The starting design is an antibody Fv that sits on a largely helical patch of its target, the bacterial diversity-generating retroelement protein Avd. All the structures and binding outcomes described here come from computation, and none has been measured.

The target sequence: MAEDLKLVQKSYDLCQWMFAHTNKFPKSHRFSIAVRIEVLFLDFLEAVSLAEYRRNKLPLLQKADEQLFRLRLLVRLSHAMKFINTNSYEFAAQGLNELGRILGGLIKKQPAA

The starting design: VH: QVQLQESGPGLVKPSETLSLTCTVSGFSISSGKWHWVRQAPGKGLEWLGVIRISEGTNYNTPFTSRLTISVDTSKNQFSLKLSSVTAADTAVYYCARTEPNGLSHWGQGTLVTVSS VL: EIVLTQSPDFQSVTPKEKVTITCRASQSVSKLLHWYQQKPDQSPKLLIKHISELASGIPSRFSGSGSGTDFTLTINSLEAEDAATYYCQQTYSDPETFGQGTKLEIK

This is the structural model for those sequences.
């Protein structure tokens, strides 16, 4: 319960922060990466939020974990392409890693079958 | 435990080059970000620059023509050279390490006086 | 360059009182705002990173808040050992910059 609320709140905060940065990506030819990050984050936020209301949480939590992996990949690519600077990338990476730790803990609490 | 220690001459003549070394212990200098910050007597903190092993250096704008930050991984040290110094460069010089965005570890500082 | 302006420059405060120090940025620093304490003749010490995250070993009487361009360091019950100069720093945009400092004295 407390871990579920913590995950949703931190996901919401990082999502808002990330959208402020993707809004600054060059629009002429990098449109696909900004949109993909935004969609992945919205899908992640939806999955972790819906899991609070499901009896069988595991499928939603596993989907969220997959979305988080994809987010890490695209955020790293965005840094490599210089769409975000190093200090901002490190803040984002730390935030995504924290979400991953909380999510991993929730997955471990779920019944195996 | 990560520790940083500044060393170098405490007195430098005007127009010469100020040269300082920061020795790092308890952590490999090959990973991380390493900063120089100075503080003139009675004044506030002034960020000079950073070296990021994987990305190179970045300097504060007034110092881009005079400042060089470099690293020696074999000695686990990083260095500052500030050329063409004047009395305005008299300050306590600190080396520092970031994690990831805050300066979490600081050296004790070394006073460098620029005087004839 | 992002300019950080602290307020007040100096404050004399009675022990156990609540102290508030402000930092205003000339433009948004996007959560990359940090606070340091520097006691006389000592190196600066990281207090708070990313606006509100207490650094390791920092007493819970210290807290940070704010967003966008306006940030606050709060000391809830001032101790004698808190006499120091306090600096904010932004690391969002190069060059990284510090505020001018706020000196606290305890009387």
């Amino acid at each position: 319960m407390a871990e579920d609320l913590k995950l949703v709140q931190k996901s919401y905060d990082l999502c808002q922060w990330m959208f402020a940065h993707t809004n600054k990506f060059p629009k002429s030819h990098r449109f696909s990466i900004a949109v993909r990050i935004e969609v992945l984050f919205l899908d992640f936020l939806e999955a972790v939020s819906l899991a609070e209301y499901r009896r069988n949480k595991l499928p939603l939590l596993q989907k969220a974990d997959e979305q988080l992996f994809r987010l890490r990949l695209l955020v790293r690519l965005s840094h490599a392409m210089k769409f975000i600077n190093t200090n901002s990338y490190e803040f984002a990476a730390q935030g995504l890693n924290e979400l991953g730790r909380i999510l991993g803990g929730l997955i471990k609490k779920q019944p195996a079958a | 435990q990560v520790q940083l220690q500044e060393s170098g001459p405490g007195l430098v003549k005007p127009s010469e080059t100020l040269s300082l070394t920061c020795t790092v212990s308890g952590f490999s200098i090959s990973s991380g970000k390493w900063h120089w910050v100075r503080q003139a007597p009675g004044k506030g903190l002034e960020w000079l620059g950073v070296i990021r092993i994987s990305e190179g250096t970045n300097y504060n704008t007034p110092f881009t023509s005079r400042l060089t930050i470099s690293v020696d991984t074999s000695k686990n040290q990083f260095s500052l050279k500030l050329s063409s110094v004047t009395a305005a460069d008299t300050a306590v010089y600190y080396c520092a390490r970031t994690e990831p965005n805050g300066l979490s570890h600081w050296g004790q500082g070394t006073l460098v006086t620029v005087s004839s | 360059e992002i300019v950080l302006t602290q307020s007040p420059d100096f404050q004399s405060v009675t022990p156990k009182e609540k102290v508030t120090i402000t930092c205003r940025a000339s433009q948004s620093v996007s959560k990359l705002l940090h606070w340091y304490q520097q006691k006389p003749d000592q190196s600066p010490k990281l207090l708070i990173k990313h606006i509100s995250e207490l650094a390791s070993g920092i007493p819970s009487r210290f807290s940070g808040s704010g967003s966008g361009t306006d940030f606050t360091l709060t000391i809830n019950s001032l101790e004698a050992e808190d006499a120091a100069t306090y600096y904010c720093q932004q690391t969002y945009s190069d060059p990284e910059t510090f505020g001018q400092g706020t000196k606290l004295e305890i009387k």

Numbering is sequential along each chain rather than by an antibody scheme. Binder residues are marked heavy or light, and the rest belong to the target.

Both antibody chains converge on target N87, which takes hydrogen bonds from heavy K33, R52 and N101 and from light T91 and E96. Nearby, light K31, L32 and H50 rest against target F91, light S30 bonds to target W17, and heavy E55 bonds to target T86. Each candidate is made from, and compared with, the best design so far, called the reference.

What happens with light Y92D, in CDR-L3?

Prediction: The candidate is a better predicted binder and becomes the reference. The tyrosine hydrogen bonds to target K24, whereas the aspartate forms a salt bridge with it. The backbone bond to target N85 stays, and bonds to target H21 and S88 appear. A negative charge beside the lysine plausibly explains the gain, although contacts shift elsewhere too, with heavy E55 and N101 losing hydrogen bonds.

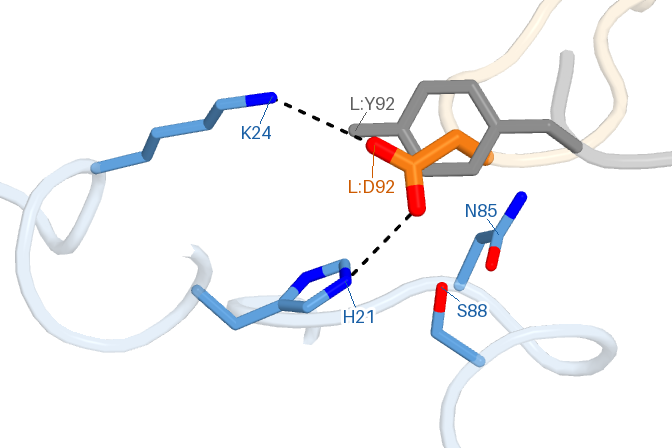
Light Y92D with target H21, K24, N85 and S88, showing the old side chain in gray, the new one in orange and target residues in blue. Here and below, any dashes link polar atoms that lie close in one sampled model; the text goes by what most predictions agree on, which may be fewer bonds.

How does heavy K33I, in CDR-H1, fare together with light P95T, in CDR-L3?

Prediction: The pair outperforms the reference in silico, and both replacements are carried forward. The lysine's hydrogen bond to target N87 and salt bridge with E90 disappear, and the isoleucine only grazes E90. However, heavy R52 picks up contacts with target T86 and N87, which may compensate. Light position 95 has no lasting contact before or after, and neither replacement can be credited alone.

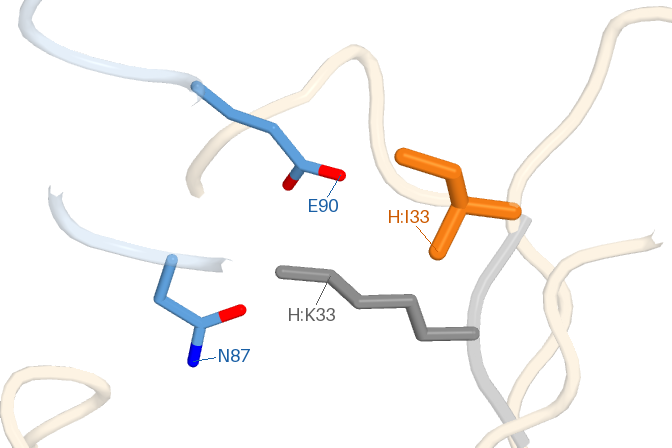
Heavy K33I beside target N87 and E90.

What if heavy I33S is combined with heavy P100S, in CDR-H3?

Prediction: This candidate is predicted to bind more tightly and becomes the reference. Heavy S33 has no stable contact with the target, and heavy S100 only brushes target E90, F91 and Q94, where the proline lay against E90 and Q94. Next door, heavy N101 regains its hydrogen bond to the backbone of target N87. Removing the rigid proline may let the loop settle, but the two replacements are not tested separately.

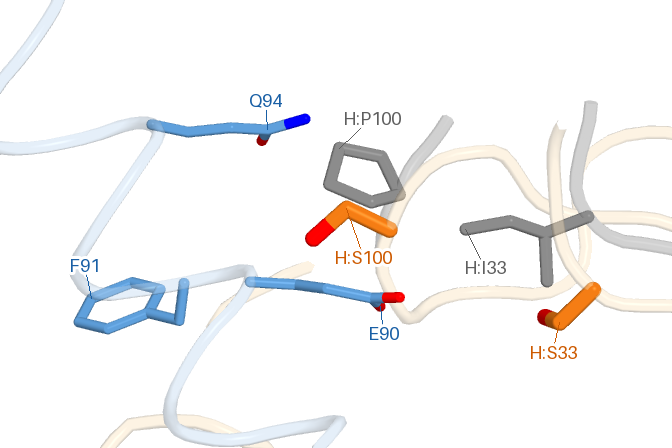
Heavy P100S and I33S with target E90, F91 and Q94.

What do light S30T and L32N do in CDR-L1?

Prediction: They are predicted to weaken binding greatly, so the reference stands. The threonine preserves the serine's hydrogen bond to target W17. The asparagine, though, only skims target N87, S88 and F91, while the leucine fits against N87 and F91. Losing a hydrophobic partner for the aromatic ring is the likelier cause, although the threonine may contribute.

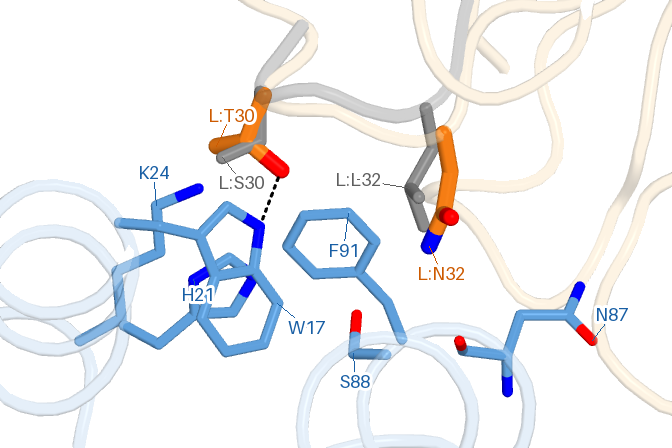
Light S30T and L32N among target W17, H21, K24, N87, S88 and F91.

Where does heavy R52Q, in CDR-H2, lead when paired with heavy E99D, in CDR-H3?

Prediction: The result is a poorer predicted binder and is set aside. The arginine lies against target T86, hydrogen bonds to N87 and forms a salt bridge with E90. The shorter, neutral glutamine retains only the T86 contact. Heavy D99 also loses the glutamate's faint contact with target E90 and Q94, but the missing arginine looks like the larger cost.

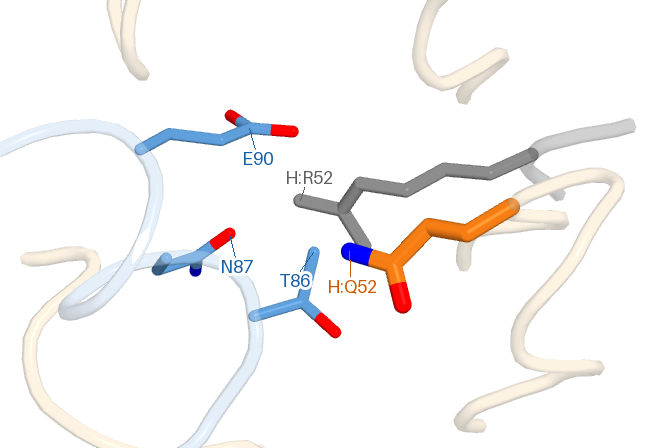
Heavy R52Q with target T86, N87 and E90.

And if the same positions take heavy R52N and E99K?

Prediction: This pair also underperforms the reference in silico. The asparagine holds none of the arginine's contacts, and the lysine makes only glancing contact with target E90. A positive charge in CDR-H3 apparently does not stand in for one that reaches E90 from CDR-H2.

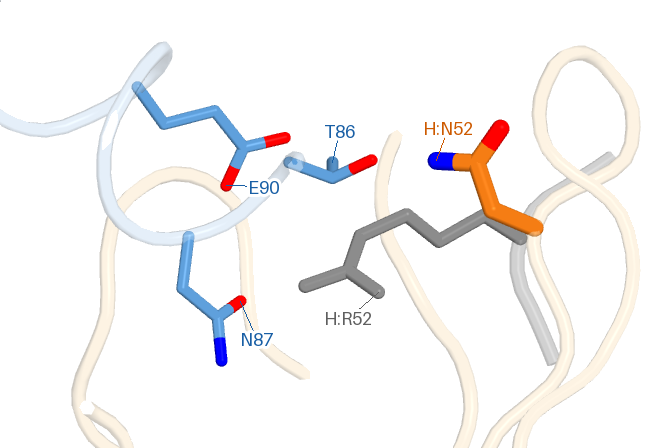
Heavy R52N with target T86, N87 and E90.

What comes of light T91F alone, in CDR-L3?

Prediction: The replacement is predicted to be very harmful and is dropped. The backbone hydrogen bond to target N87 survives, the ring adds packing against that residue, and further contacts form nearby. These contacts do not explain the loss. A rigid ring may sit poorly among the polar groups around N87, but that is an inference.

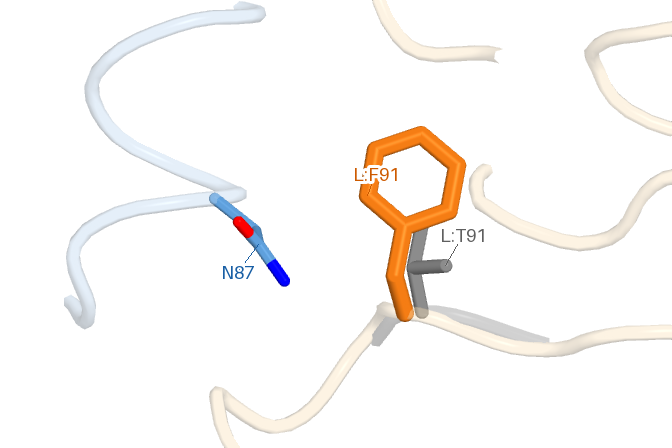
Light T91F beside target N87.

How about light T91Q, accompanied by heavy E99S?

Prediction: The pair is predicted to be harmless, with no clear gain, so the reference stays. The glutamine keeps the backbone bond to target N87, and heavy position 99 remains in only faint contact. Heavy N101 loses its bond to the N87 backbone, while heavy S100 takes up that bond and also engages target E90 and F91. Glutamine is larger than threonine, so size alone seems not to govern light position 91. Its flexibility and polarity may suit the site, or the CDR-H3 changes may offset a cost.

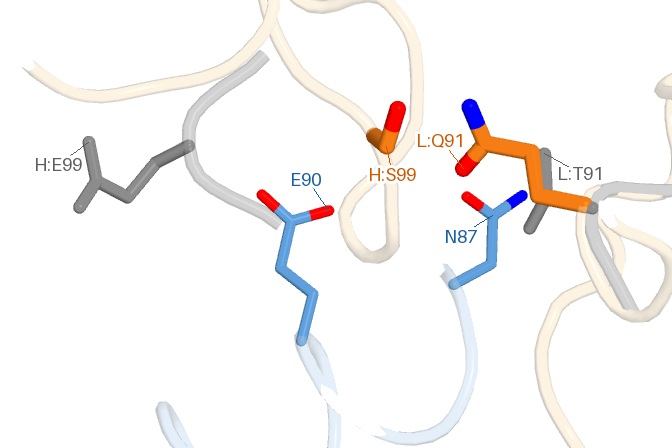
Heavy E99S and light T91Q with target N87 and E90, the old binder laid onto the new pose.

What is the effect of heavy R52K with light T91H?

Prediction: The candidate is predicted to bind far more weakly and is not kept. Lysine preserves the arginine's charge and its contacts with target T86 and N87, but not the salt bridge with E90. Histidine keeps the backbone bond to N87, while heavy N101 and light S30 lose their bonds to target N87 and W17, respectively. The histidine ring recalls the phenylalanine result, though either replacement could be responsible.

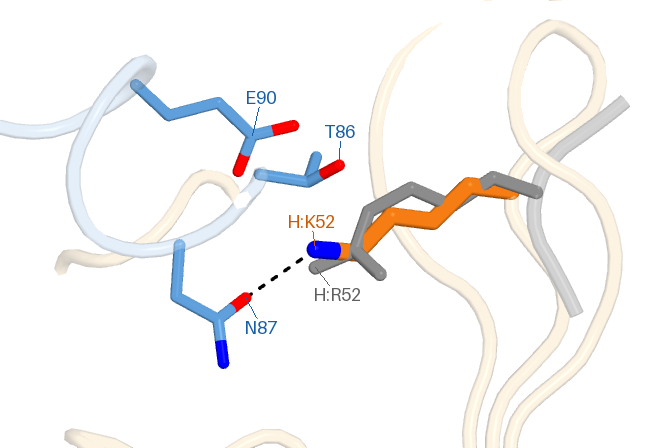
Heavy R52K with target T86, N87 and E90.

What does shortening an acidic side chain in CDR-L3, through light E96D, do?

Prediction: Predicted binding is about the same, and the reference keeps its glutamate. Aspartate still hydrogen bonds to target N87, and the backbone of light S93 gains a bond to it too. Either length of acid seems able to serve here.

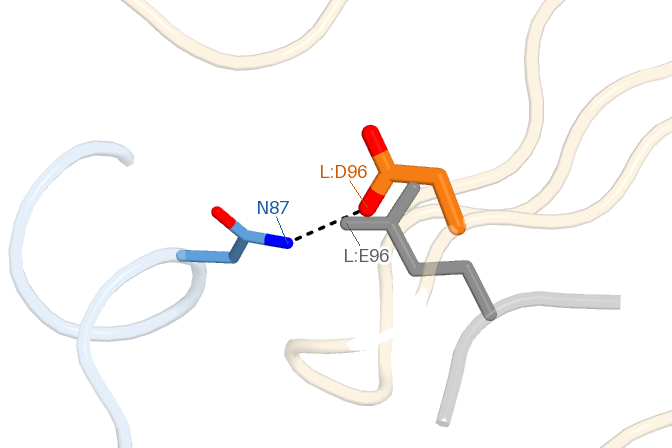
Light E96D beside target N87.

What about heavy T98S, in CDR-H3?

Prediction: The replacement is predicted to be harmless but no improvement, and is not adopted. Neither residue makes sustained contact with the target, so the missing methyl group presumably matters little to the interface.

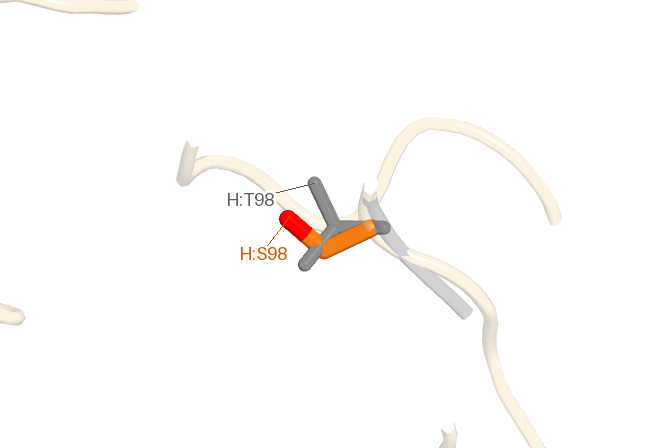
Heavy T98S, with no target residue near enough to be drawn.

What happens when light D94L and E96I make two acidic CDR-L3 positions hydrophobic?

Prediction: The candidate roughly matches the reference in silico and does not replace it. The leucine settles against target N85, which the aspartate only grazes. The isoleucine gives up the glutamate's hydrogen bond to target N87, while the light S93 backbone gains one. Gains and losses may cancel, and the acid at light position 96 appears dispensable in this setting.

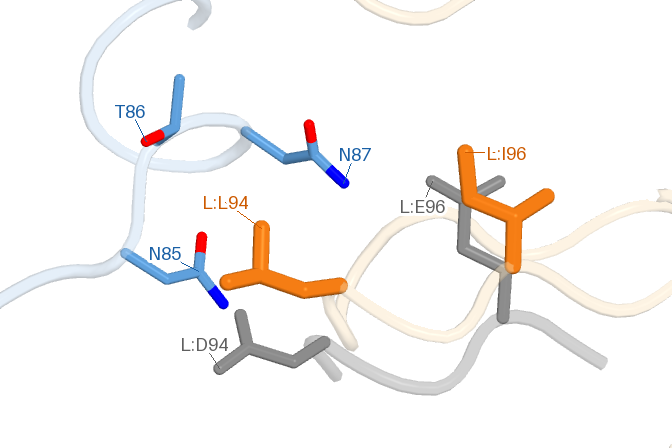
Light D94L and E96I with target N85, T86 and N87.

How does heavy S100N fare in CDR-H3?

Prediction: It leaves predicted binding essentially unchanged, and the serine stays. In place of the serine's faint contacts, asparagine hydrogen bonds to target Q94 and the backbone of F91, and also rests against Q94. Polar groups must shed water to form such bonds, which may be why the added contacts bring no net benefit.

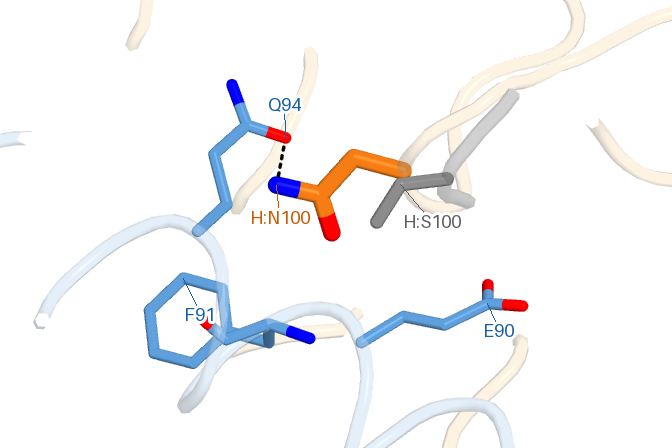
Heavy S100N with target E90, F91 and Q94.

What follows from heavy E55I, in CDR-H2, with light H50F, in CDR-L2?

Prediction: Together they are predicted to be neutral, so the reference holds. The glutamate's hydrogen bond and packing with target T86 give way to slight isoleucine contacts with target H79 and T86. Phenylalanine lies against target F91 as histidine does. One ring seems to substitute for the other, and the T86 bond is either minor or compensated.

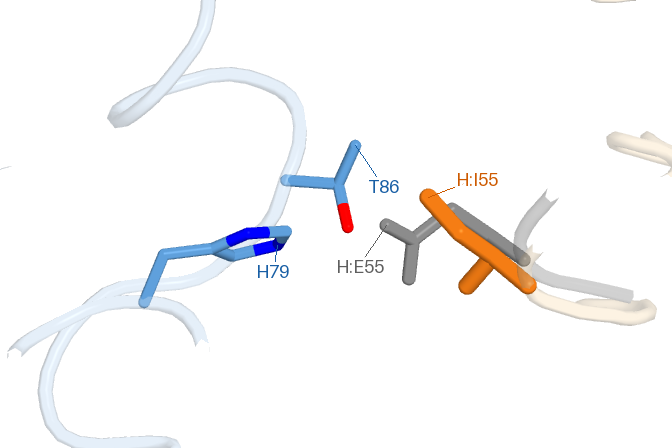
Heavy E55I near target H79 and T86.

What do the branched side chains of light L32I and T91V bring?

Prediction: The candidate is a far poorer predicted binder and is discarded. In the reference, the leucine lies against target N87 and F91, and the threonine backbone bonds to N87. The new complex cannot be modelled reliably, so there are no contacts to compare and the cause remains open. Even replacements that nearly preserve size can, together, be costly.

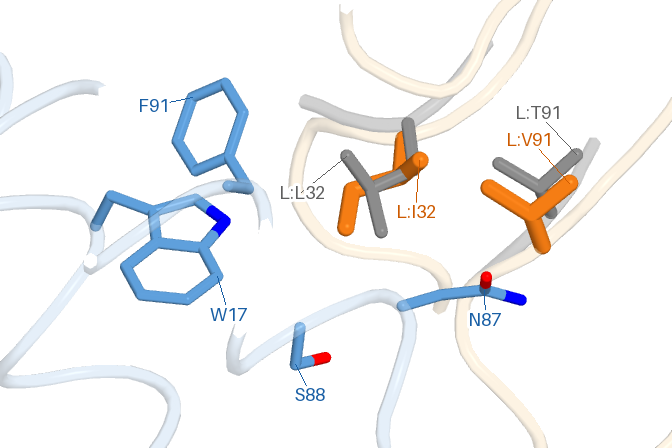
Light L32I and T91V with target W17, N87, S88 and F91.

How does heavy E99N combine with light T91L?

Prediction: The pair underperforms in silico by a wide margin and is not kept. Heavy N99 gains a backbone bond to target Q94, and the leucine adds packing against target N87 while keeping the backbone bond. Heavy N101 loses its bond to N87, but that also happens in the harmless glutamine candidate. A nonpolar side chain at light position 91 is a more plausible cause, though it is not isolated here.

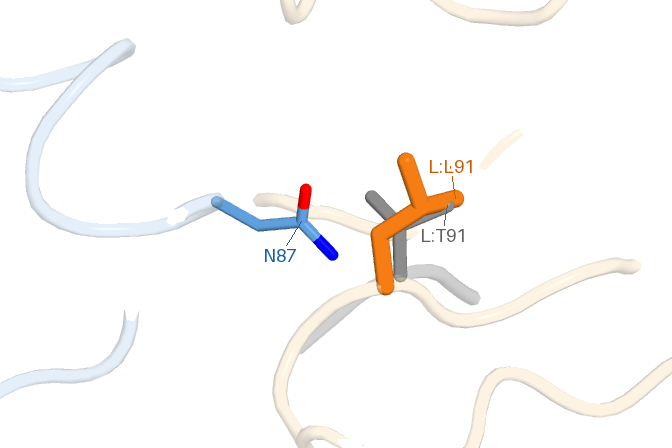
Light T91L beside target N87.

What results from heavy E55Y with light H50K?

Prediction: These replacements are predicted to weaken binding, and the reference stands. The tyrosine rests against target H79 and T86 without the glutamate's hydrogen bond, and the lysine still lies against target F91. The earlier isoleucine candidate loses the same bond without penalty, so the contacts offer no clear explanation. Lysine may be a poorer partner for F91 than a ring, or tyrosine may be too bulky.

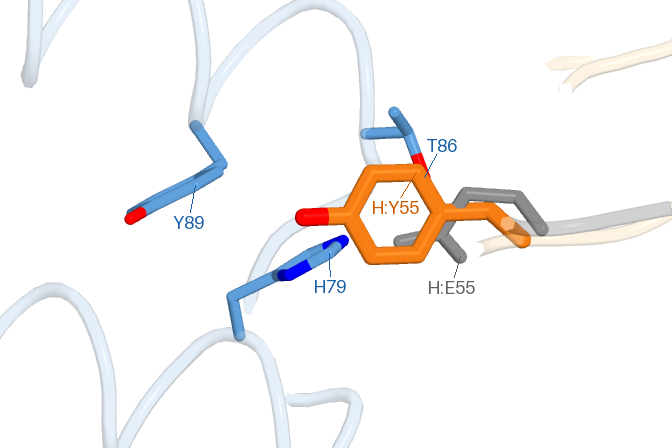
Heavy E55Y with target H79, T86 and Y89.

The best design overall is the third candidate, which carries light Y92D and P95T with heavy K33S and P100S. It is a far better predicted binder than the start, and its interface is modelled with moderate confidence.

Its sequence: VH: QVQLQESGPGLVKPSETLSLTCTVSGFSISSGSWHWVRQAPGKGLEWLGVIRISEGTNYNTPFTSRLTISVDTSKNQFSLKLSSVTAADTAVYYCARTESNGLSHWGQGTLVTVSS VL: EIVLTQSPDFQSVTPKEKVTITCRASQSVSKLLHWYQQKPDQSPKLLIKHISELASGIPSRFSGSGSGTDFTLTINSLEAEDAATYYCQQTDSDTETFGQGTKLEIK

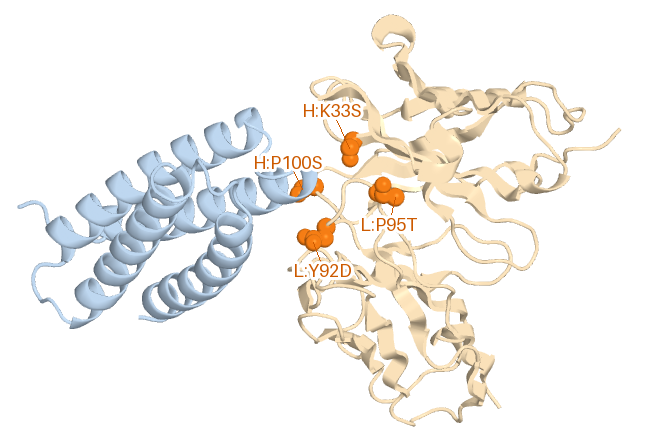
The whole final complex, with the target in pale blue, the binder in pale orange and the side chains that differ from the start as orange spheres.

What, then, does this target want from a binder? The predictions favor a polar network around target N87, supplied by heavy R52 and N101, light E96 and the backbone of light T91. Arginine is preferred at heavy position 52, where it also reaches target T86 and E90. Every candidate lacking it does worse, though each carries a second replacement. Around target F91 and W17, the favored arrangement has leucine at light position 32, a ring at light position 50, packing from light K31 and a hydrogen bond from light S30.

Aspartate is favored over tyrosine at light position 92, the only gain traced to a single replacement, although just its backbone bond to target N85 persists in the final model. Serines at heavy positions 33 and 100 are favored as a pair, and heavy positions 55, 98 and 100 and light positions 94 and 96 allow some variation.

At light position 91 the predictions favor threonine, and tolerate glutamine in the one pairing tried. They argue against rings or purely hydrophobic side chains there, against giving up heavy R52 or light L32, and against judging a replacement merely by the contacts it adds.